# Changing an antibody Fv against a Rhizobacter retropepsin-domain protein

Target, a retropepsin domain-containing protein from an unclassified Rhizobacter (possibly a single domain): MSSRLSFQIVQDRPLIEVEVKPSLVFQQVFANNAPHLVPSTKQLFLVDTGATFCVIDEGLVANWRLPKNNPVIVGSGTQISAAGWRYDLSLKLQDSQGGSWIHSLVPVATVKPGHFGAEVFAGIIGMDIIKQAVFHLDGPSGSCSLTW

Starting antibody Fv: VH: EVQLQQSGPELVQPGASVKISCKTSGYTFTNNSIHWVKQSHGKSLEWIGGILPENGDTSYKQSFKDKATLTVDKSSSTAYMELNSLTSEDSAVYYCATQLLGYWGQGTLVTVSA VL: DILLTQSPAILSVSPGERVSFSCRASQSVSKNLHWFQQRINGSPRLLIEYANQLASGIPSRFSGSGSGTDFTLTINSVESEDIADYYCQQFYSSPTTFGSGTKLEIK

Folding the sequences together gives this model.
């Protein structure tokens, strides 16, 4: 049986709700120390086939004090962008029908707070996630799905 | 800028209780745990416990389970620690700090008079 | 509980010298170890995260190393503002614990 998330184009972009937590491995360390104290946040993410890896606004997770991985530069080829870090996060993609798809350890790059400006989304789901599914975008209906 | 502002010094008698406040600003209060740390004069730091403001979940060091009670008020972004049945051994500076002790309050001196 | 042993209790050095602080854990804590500075009448200040990562706003003269049971904090050229007590903290196993501290003095 395949699993499916169903979501919509919002403001001309495929947006999906994502619950963000520290990686499952880090949650286990946190649980040994303070098992009831695992932080989380829910945000809209852009599903972006043009992104190699996932990205998040650093302000959402900076105070979680996660171990920093490799530094990265995030931006376009013609724009100066903020340097950021990669963090291992748990990403739970969710739809309004109660469906979910959990990725318990994803290396996610950060961008400086405010990088997405006035956008309604605060992160990007990249091809590292998308390539694990059939991504369907029906422009005329505005419907999107991820099937895996 | 993250700031943690604690309530002022307390001078109390043995057997009394004290409630210390820790007002926070500059970050999202609900999704970052608050921890409390004791520092007795001339001694090292000792973790008391922590609380996650979003849901009120707590974790305590075993030796403080019957001594300390941690609470939060989400509407004011303020964490509290109540210490009960005070003795001279409870005289110390008490700190609040964010998750993994990244940012610290200025400390609250509690003195239990003999 | 995991015991953290800091040695020596006091380090006395001249300005500009390199100094190293030792922290030894009673069992492996992987890299889940932080270093803190506490100046007189001040609050603890996070210096080093995860054994070797410099915290935001901390001068590059500070560095950390180690994994498992043996950890070192180093100041490569001591300045007068570095007079303080230094603590290590493990957050690998509950309860999180601290070392007894090392006091840095300037001769």
């Amino acid at each position: 049986m395949s699993s499916r998330l169903s979501f919509q184009i919002v403001q001309d972009r495929p947006l999906i709700e994502v619950e963000v937590k520290p990686s499952l491995v880090f949650q286990q360390v946190f649980a040994n120390n303070a098992p009831h104290l695992v932080p989380s946040t829910k945000q809209l993410f852009l599903v972006d086939t043009g992104a190699t890896f996932c990205v998040i606004d650093e302000g959402l997770v900076a105070n979680w004090r996660l171990p920093k991985n490799n530094p990265v530069i995030v931006g376009s080829g013609t724009q100066i962008s903020a340097a950021g870090w990669r963090y291992d996060l748990s990403l739970k993609l969710q739809d309004s029908q109660g469906g979910s798809w959990i990725h318990s350890l994803v290396p996610v790059a950060t961008v400086k707070p405010g990088h997405f400006g006035a956008e309604v989304f605060a992160g990007i789901i990249g091809m590292d996630i998308i390539k694990q599914a059939v991504f369907h975008l029906d422009g005329p209906s505005g419907s999107c799905s991820l099937t895996w | 800028e993250v700031q943690l502002q604690q309530s002022g010094p307390e001078l109390v008698q043995p057997g009394a209780s004290v409630k210390i406040s820790c007002k926070t600003s500059g970050y999202t209060f609900t999704n970052n745990s608050i921890h409390w740390v004791k520092q007795s004069h001339g001694k090292s730091l000792e973790w008391i416990g922590g609380i996650l403001p979003e849901n009120g979940d707590t974790s305590y060091k075993q030796s403080f389970k019957d001594k300390a009670t941690l609470t939060v008020d989400k509407s004011s972004s303020t964490a509290y620690m109540e210490l009960n049945s005070l003795t001279s051994e409870d005289s110390a500076v008490y700190y609040c700090a964010t998750q993994l002790l990244g940012y610290w309050g200025q400390g609250t001196l509690v003195t239990v008079s003999a | 509980d995991i015991l953290l042993t800091q040695s020596p209790a006091i380090l006395s050095v001249s300005p500009g010298e390199r100094v190293s602080f030792s922290c030894r854990a009673s069992q492996s804590v992987s890299k889940n170890l932080h270093w803190f500075q506490q100046r007189i009448n001040g609050s603890p200040r996070l210096l080093i995260e995860y054994a070797n990562q410099l915290a935001s706003g901390i001068p590059s003269r500070f560095s950390g190393s180690g994994s498992g049971t043996d950890f070192t904090l180093t100041i490569n050229s001591v300045e007068s503002e570095d007079i303080a007590d230094y603590y290590c903290q493990q957050f690998y196993s509950s309860p999180t614990t601290f070392g007894s501290g090392t006091k840095l003095e300037i001769k």

The site combines helical residues, including Phe26, Val29, Phe30, Leu37, Asn63 and Trp64, with loop residues such as Asn32, Asn33 and Arg65. All structures and binding outcomes here are computed, and none comes from an assay.

Numbering is sequential along each chain. Binder residues are marked VH or VL, and unmarked residues belong to the target. Each variant is made from, and compared with, the parent sequence: the best design so far.

## Variant 1

Can I order VL N32W and Y92I without worrying about losing binding?

Result: Yes, binding is predicted to improve. In CDR-L1, VL Asn32 only grazes Val29, whereas tryptophan packs against Phe26 and Val29, plausibly suiting this hydrophobic helix face. In CDR-L3, VL Ile92 replaces a marginal contact with a backbone hydrogen bond to Asn32. Both changes carry forward.

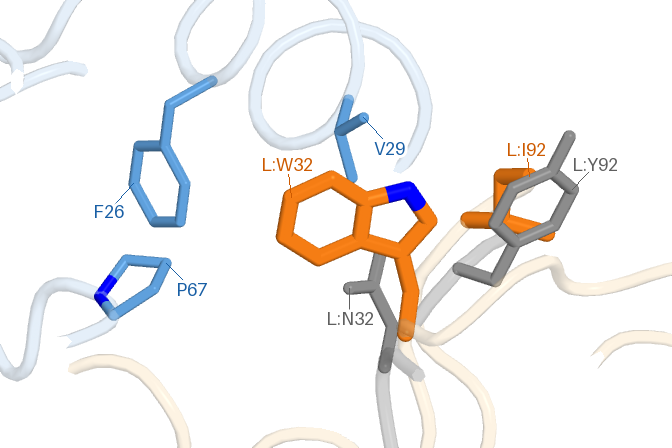
VL N32W and Y92I with target Phe26, Val29 and Pro67 (old side chains gray, new ones orange, target residues blue). Here and below, any dashes link polar atoms that lie close in one sampled model; only those that persist from model to model count as bonds in the text.

## Variant 2

What happens to affinity when VH S33I and L100M are introduced?

Result: Predicted affinity falls sharply. In CDR-H1, VH Ile33 keeps serine's Leu37 contact and adds Phe30, while VH Met100 in CDR-H3 retains leucine's partners. However, VH Gln99 loses its packing against Phe30 and Pro39 and its hydrogen bond to Trp64, suggesting crowding. The parent sequence stays.

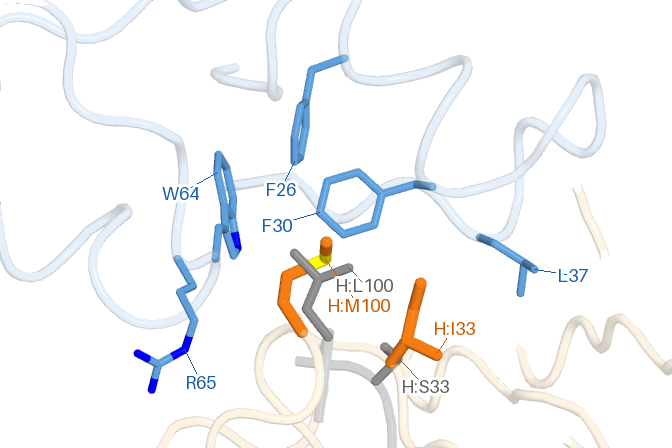
VH S33I and L100M with target Phe26, Phe30, Leu37 and Arg65.

## Variant 3

How does VH S33I, Q99S and L100M stack up against the parent sequence?

Result: Ahead of it in predicted binding. VH Ile33 lies against Ala34 and Leu37, and VH Met100 against Phe30, Asn33 and Arg65. Only Q99S separates this from variant 2, so it accounts for the reversal. Serine makes just faint contacts, but probably leaves room for its neighbors. All three changes carry forward.

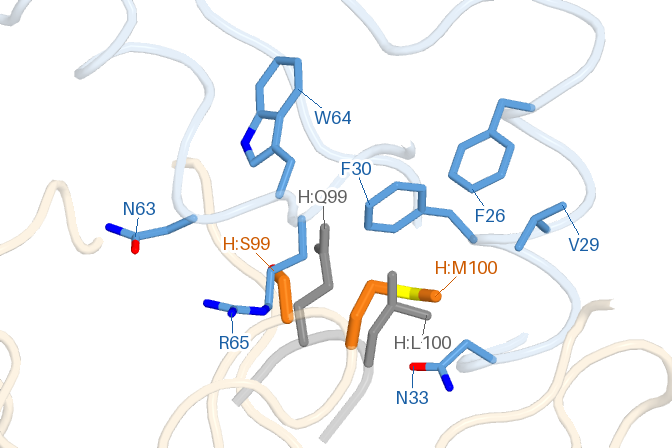
VH Q99S and L100M with target Phe30, Asn33, Trp64 and Arg65.

## Variant 4

Do VH N31V and H35F with VL I92Q leave affinity intact?

Result: No, predicted affinity drops steeply, and the complex cannot be modelled reliably. In the parent sequence, VH His35 hydrogen-bonds to Asn33, which a phenylalanine side chain cannot do. VH Asn31 and VL Ile92 bond through their backbones, so their roles are less clear. Nothing is kept.

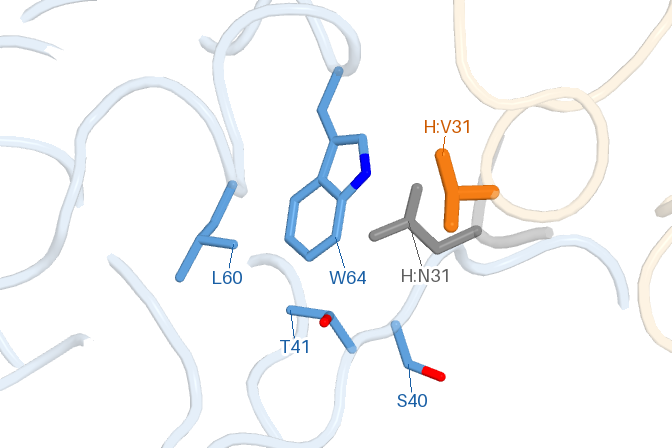
VH N31V with target Leu60 and Trp64.

## Variant 5

Can I order VH M100Y with VL W32N and T96S without risking binding?

Result: No, binding is expected to drop greatly, with no dependable pose. Removing VL Trp32 gives up a large surface for Phe26 and Val29, and tyrosine may not fit where flexible VH Met100 does. VL Thr96 has little contact to lose. The changes are discarded.

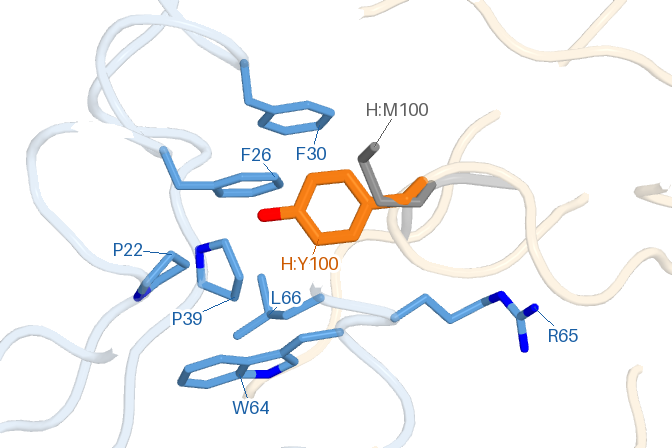
VH M100Y with target Phe26, Phe30 and Arg65.

## Variant 6

What happens to affinity with VH Y27N and G50H plus VL S93V?

Result: Computed affinity falls heavily, and the binding geometry is uncertain. The original residues merely brush Asn63, Leu37 and Asn32, respectively. Histidine and valine may need more room than these positions offer, though the contacts do not settle it. The parent sequence stands.

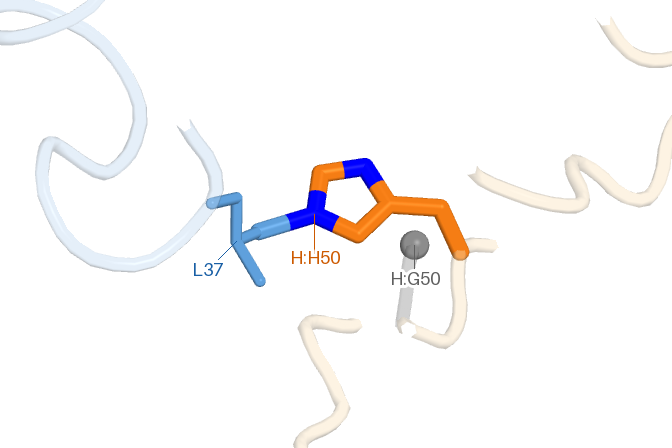
VH G50H with target Leu37.

## Variant 7

How does VH M100Y with VL I92Y compare with the parent sequence?

Result: Far behind it in predicted binding, without a trustworthy pose. Tyrosine again replaces the methionine beside Phe30 and Arg65, and VL position 92 reverts to its starting residue. Either ring could disturb the fit. Neither is kept.

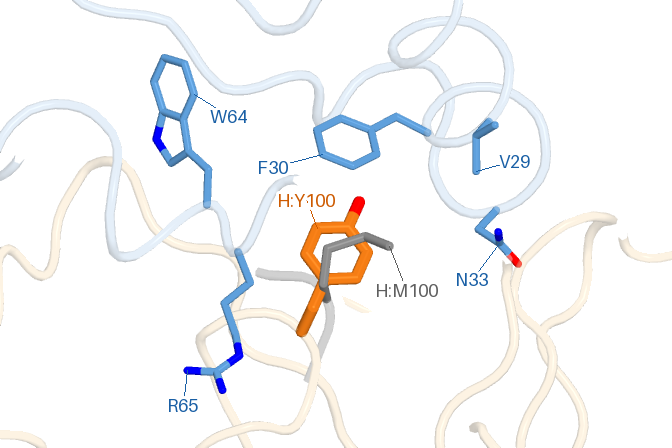
VH M100Y with target Phe30, Asn33 and Arg65.

## Variant 8

Do VH S59G with VL Y50I and S94D leave affinity intact?

Result: No, modelled affinity drops sharply. In CDR-L2, VL Tyr50 covers Phe26, Leu66 and Pro67 and hydrogen-bonds to the Arg65 backbone. Isoleucine, with no ring or hydroxyl, retains only Pro67. VH Gly59 loses serine's bond to Pro35. New contacts from VL Asp94 to Asn32 and Asn33 apparently cannot compensate, and the variant is set aside.

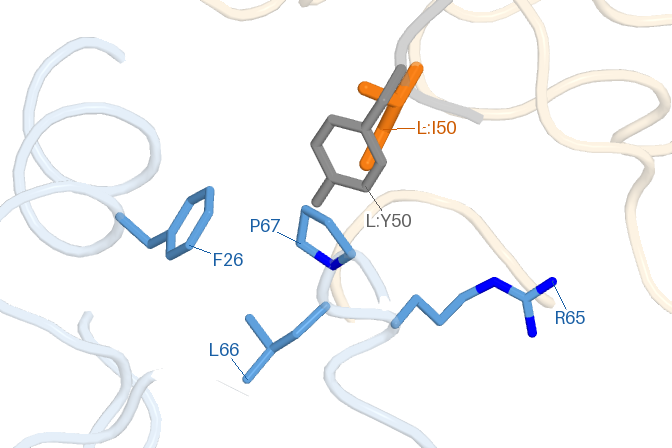
VL Y50I with target Phe26, Arg65, Leu66 and Pro67.

## Variant 9

Can I order VH D57S and S59D with VL E49D and expect binding to hold?

Result: No, a large drop is predicted. In CDR-H2, VH Ser57 gains His36, but VH Asp59 trades serine's Pro35 bond and Leu37 packing for Ala34. A charge may suit this nonpolar stretch poorly. Framework VL Asp49 keeps the Arg65 salt bridge, although VL Gln53 loses its bond to Lys68. Nothing carries forward.

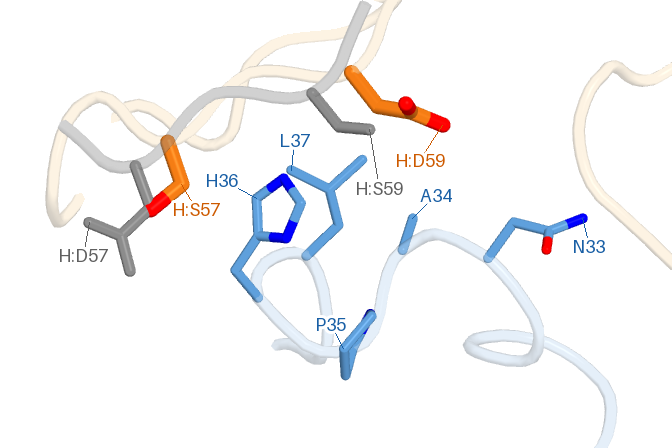
VH D57S and S59D with target Ala34, Pro35, His36 and Leu37.

## Variant 10

What happens to affinity with VH L52P and Y103F plus VL F91I?

Result: Predicted affinity falls steeply, and no reliable pose emerges. Isoleucine removes the VL Phe91 ring that rests on Val29 and Asn33. Both VH positions touch the target only lightly, but proline could distort CDR-H2. The parent sequence remains.

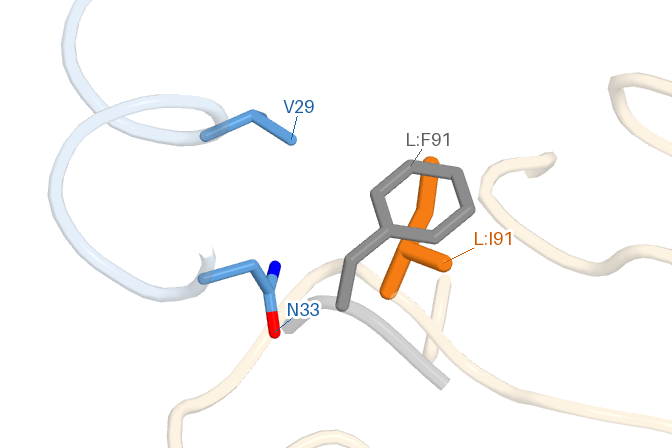
VL F91I with target Val29 and Asn33.

## Variant 11

How does VH S99Y with VL Y50P stack up against the parent sequence?

Result: Far behind in computed binding, with its placement unresolved. VH Tyr99 puts bulk where a small residue has helped, and proline cannot reproduce the aromatic packing or hydroxyl of VL Tyr50. Either could explain the loss, and both are dropped.

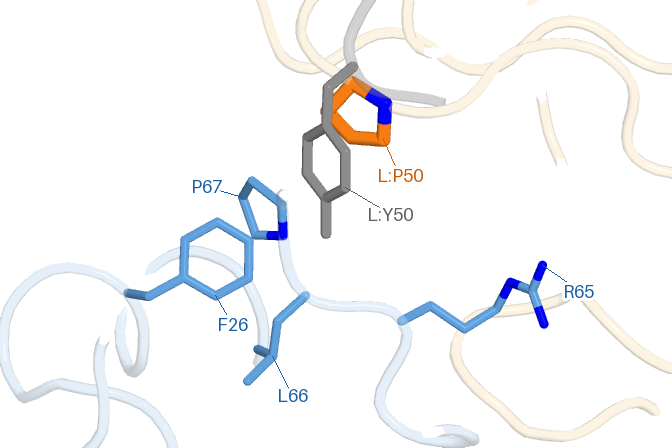
VL Y50P, laid onto the earlier design's pose, with target Phe26, Arg65, Leu66 and Pro67.

## Variant 12

Do VH L52P, E54L and G102S leave affinity intact?

Result: No, predicted affinity drops greatly, and the pose is doubtful. The original residues only skim Leu37 and Val38, Ser40, and Arg65, respectively, so lost contacts explain little. Adding proline or removing glycine may alter loop shape. None is kept.

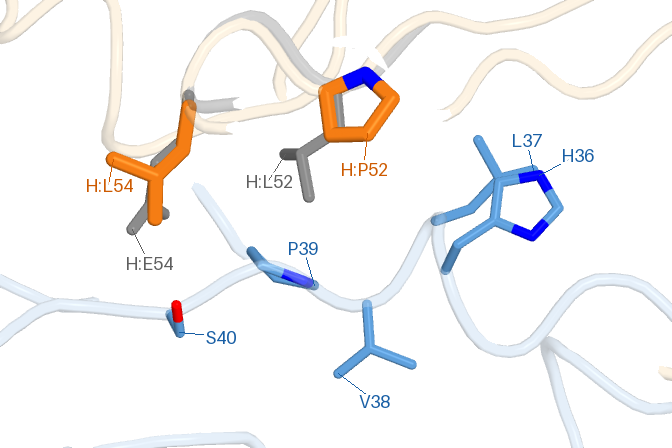
VH L52P and E54L with target Leu37, Val38 and Ser40.

## Variant 13

Can I order VH Y27G, I34M and D57N without worrying about binding?

Result: Yes, binding is expected to improve. VH Asp57 only grazes Leu37, whereas asparagine packs against His36 and hydrogen-bonds to its backbone, perhaps because an amide can donate a bond. VH Ser99 also gains a bond to Asn63. VH Gly27 and Met34 make no lasting contact, so their contribution is unclear. All three carry forward.

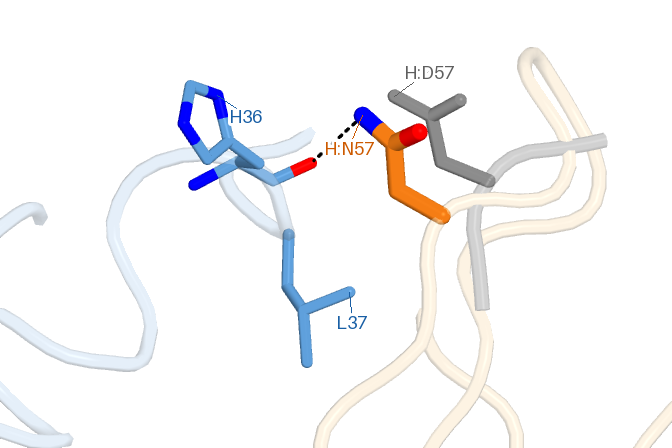
VH D57N with target His36 and Leu37.

## Variant 14

What happens to affinity when VH M100Y and VL S94W are introduced?

Result: Modelled affinity falls sharply, with no credible pose. VH Met100 packs against Arg65, while VL Ser94 has no stable contact, and both replacements add bulk. Every variant containing M100Y fares badly, which casts suspicion on it, though it is never tested alone. The parent sequence stays.

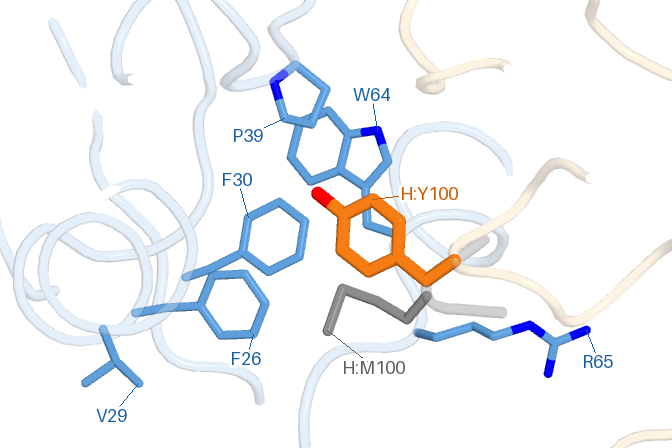
VH M100Y with target Phe26, Phe30 and Arg65.

## Variant 15

How does VH L101F with VL S93G compare with the parent sequence?

Result: Ahead of it in predicted binding. Unlike serine, VL Gly93 makes a backbone hydrogen bond to Asn32. The backbones of VL Phe91, Ile92 and Thr96 also gain bonds to Asn32 or Asn33, suggesting that glycine lets CDR-L3 settle closer. VH position 101 has no persistent contact before or after, but an indirect effect is possible. Both changes carry forward.

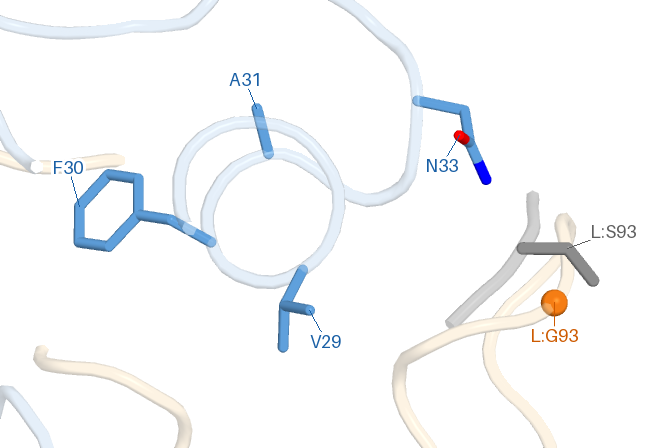
VL S93G with target Val29, Phe30, Ala31 and Asn33.

## Variant 16

Do VH I33S with VL F91N and I92F leave affinity intact?

Result: No, computed affinity drops heavily. VH Ile33 packs against Phe30, Ala31 and Leu37, a hydrophobic patch that serine hardly reaches. VL Asn91 and Phe92 move to Phe30 and Val29, losing the backbone bonds to Asn32 and Asn33. These losses probably add up, and the variant is discarded.

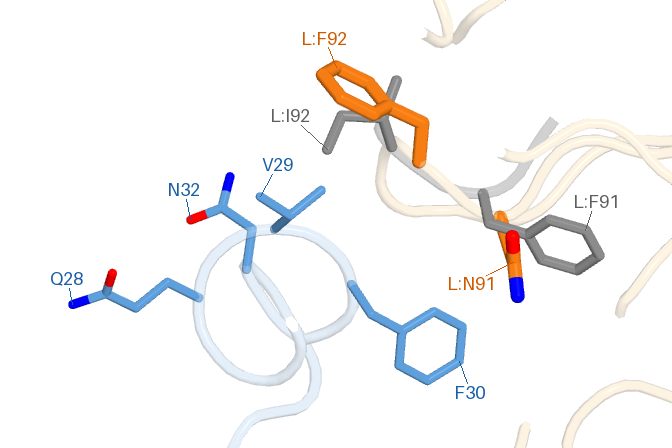
VL F91N and I92F with target Gln28, Val29, Phe30 and Asn32.

## Variant 17

Can I order VH I33G and N55R with VL I92F without risking binding?

Result: No, binding is predicted to drop greatly. VH Gly33 gives up isoleucine's packing entirely, a likely cost, and VH Arg55 finds no steady partner where asparagine brushes His36. VL Phe92 loses Gln28 and shifts its backbone bond from Asn33 to Asn32. The parent sequence stands.

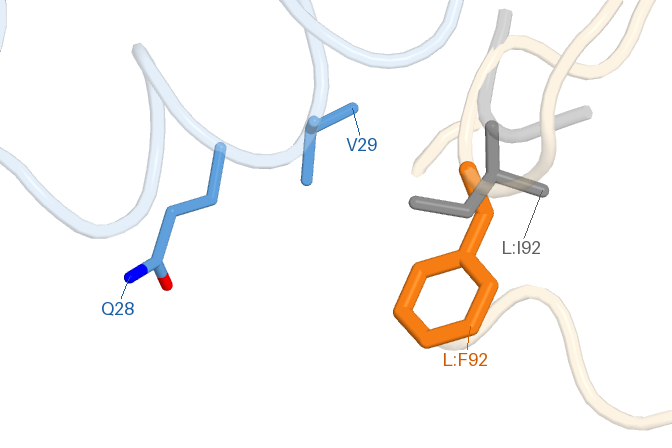
VL I92F with target Gln28 and Val29.

## The final design

Variant 15 is the best overall, with predicted binding far above the start and a confidently modelled interface. It carries VH Y27G, S33I, I34M, D57N, Q99S, L100M and L101F, and VL N32W, Y92I and S93G.

Final sequence: VH: EVQLQQSGPELVQPGASVKISCKTSGGTFTNNIMHWVKQSHGKSLEWIGGILPENGNTSYKQSFKDKATLTVDKSSSTAYMELNSLTSEDSAVYYCATSMFGYWGQGTLVTVSA VL: DILLTQSPAILSVSPGERVSFSCRASQSVSKWLHWFQQRINGSPRLLIEYANQLASGIPSRFSGSGSGTDFTLTINSVESEDIADYYCQQFIGSPTTFGSGTKLEIK

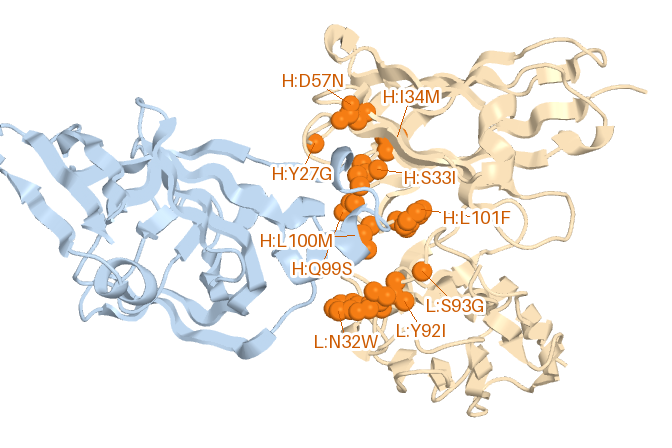
The final complex, with the target pale blue, the binder pale orange and changed side chains as orange spheres.

## What this target wants

The predictions favor hydrophobic cover for Phe26, Val29, Phe30 and Leu37: aromatic VL Trp32, Tyr50 and Phe91, branched VH Ile33 and flexible VH Met100, with small VH Ser99 alongside.

They also favor polar partners around that core. Acidic VL Glu49 pairs with Arg65, VH Asn57 bonds to His36, and VH Ser99 bonds to Asn63 and Arg65. CDR-L3, with VL Ile92 and Gly93, meets Asn32 and Asn33 mainly through its backbone.

Changes never come singly here, so the cautions are inferences. The predictions argue against tyrosine at VH 99 or 100, proline at VH 52, shrinking VH Ile33, putting a ring at VL 92, and removing the rings at VL 32, 50 or 91.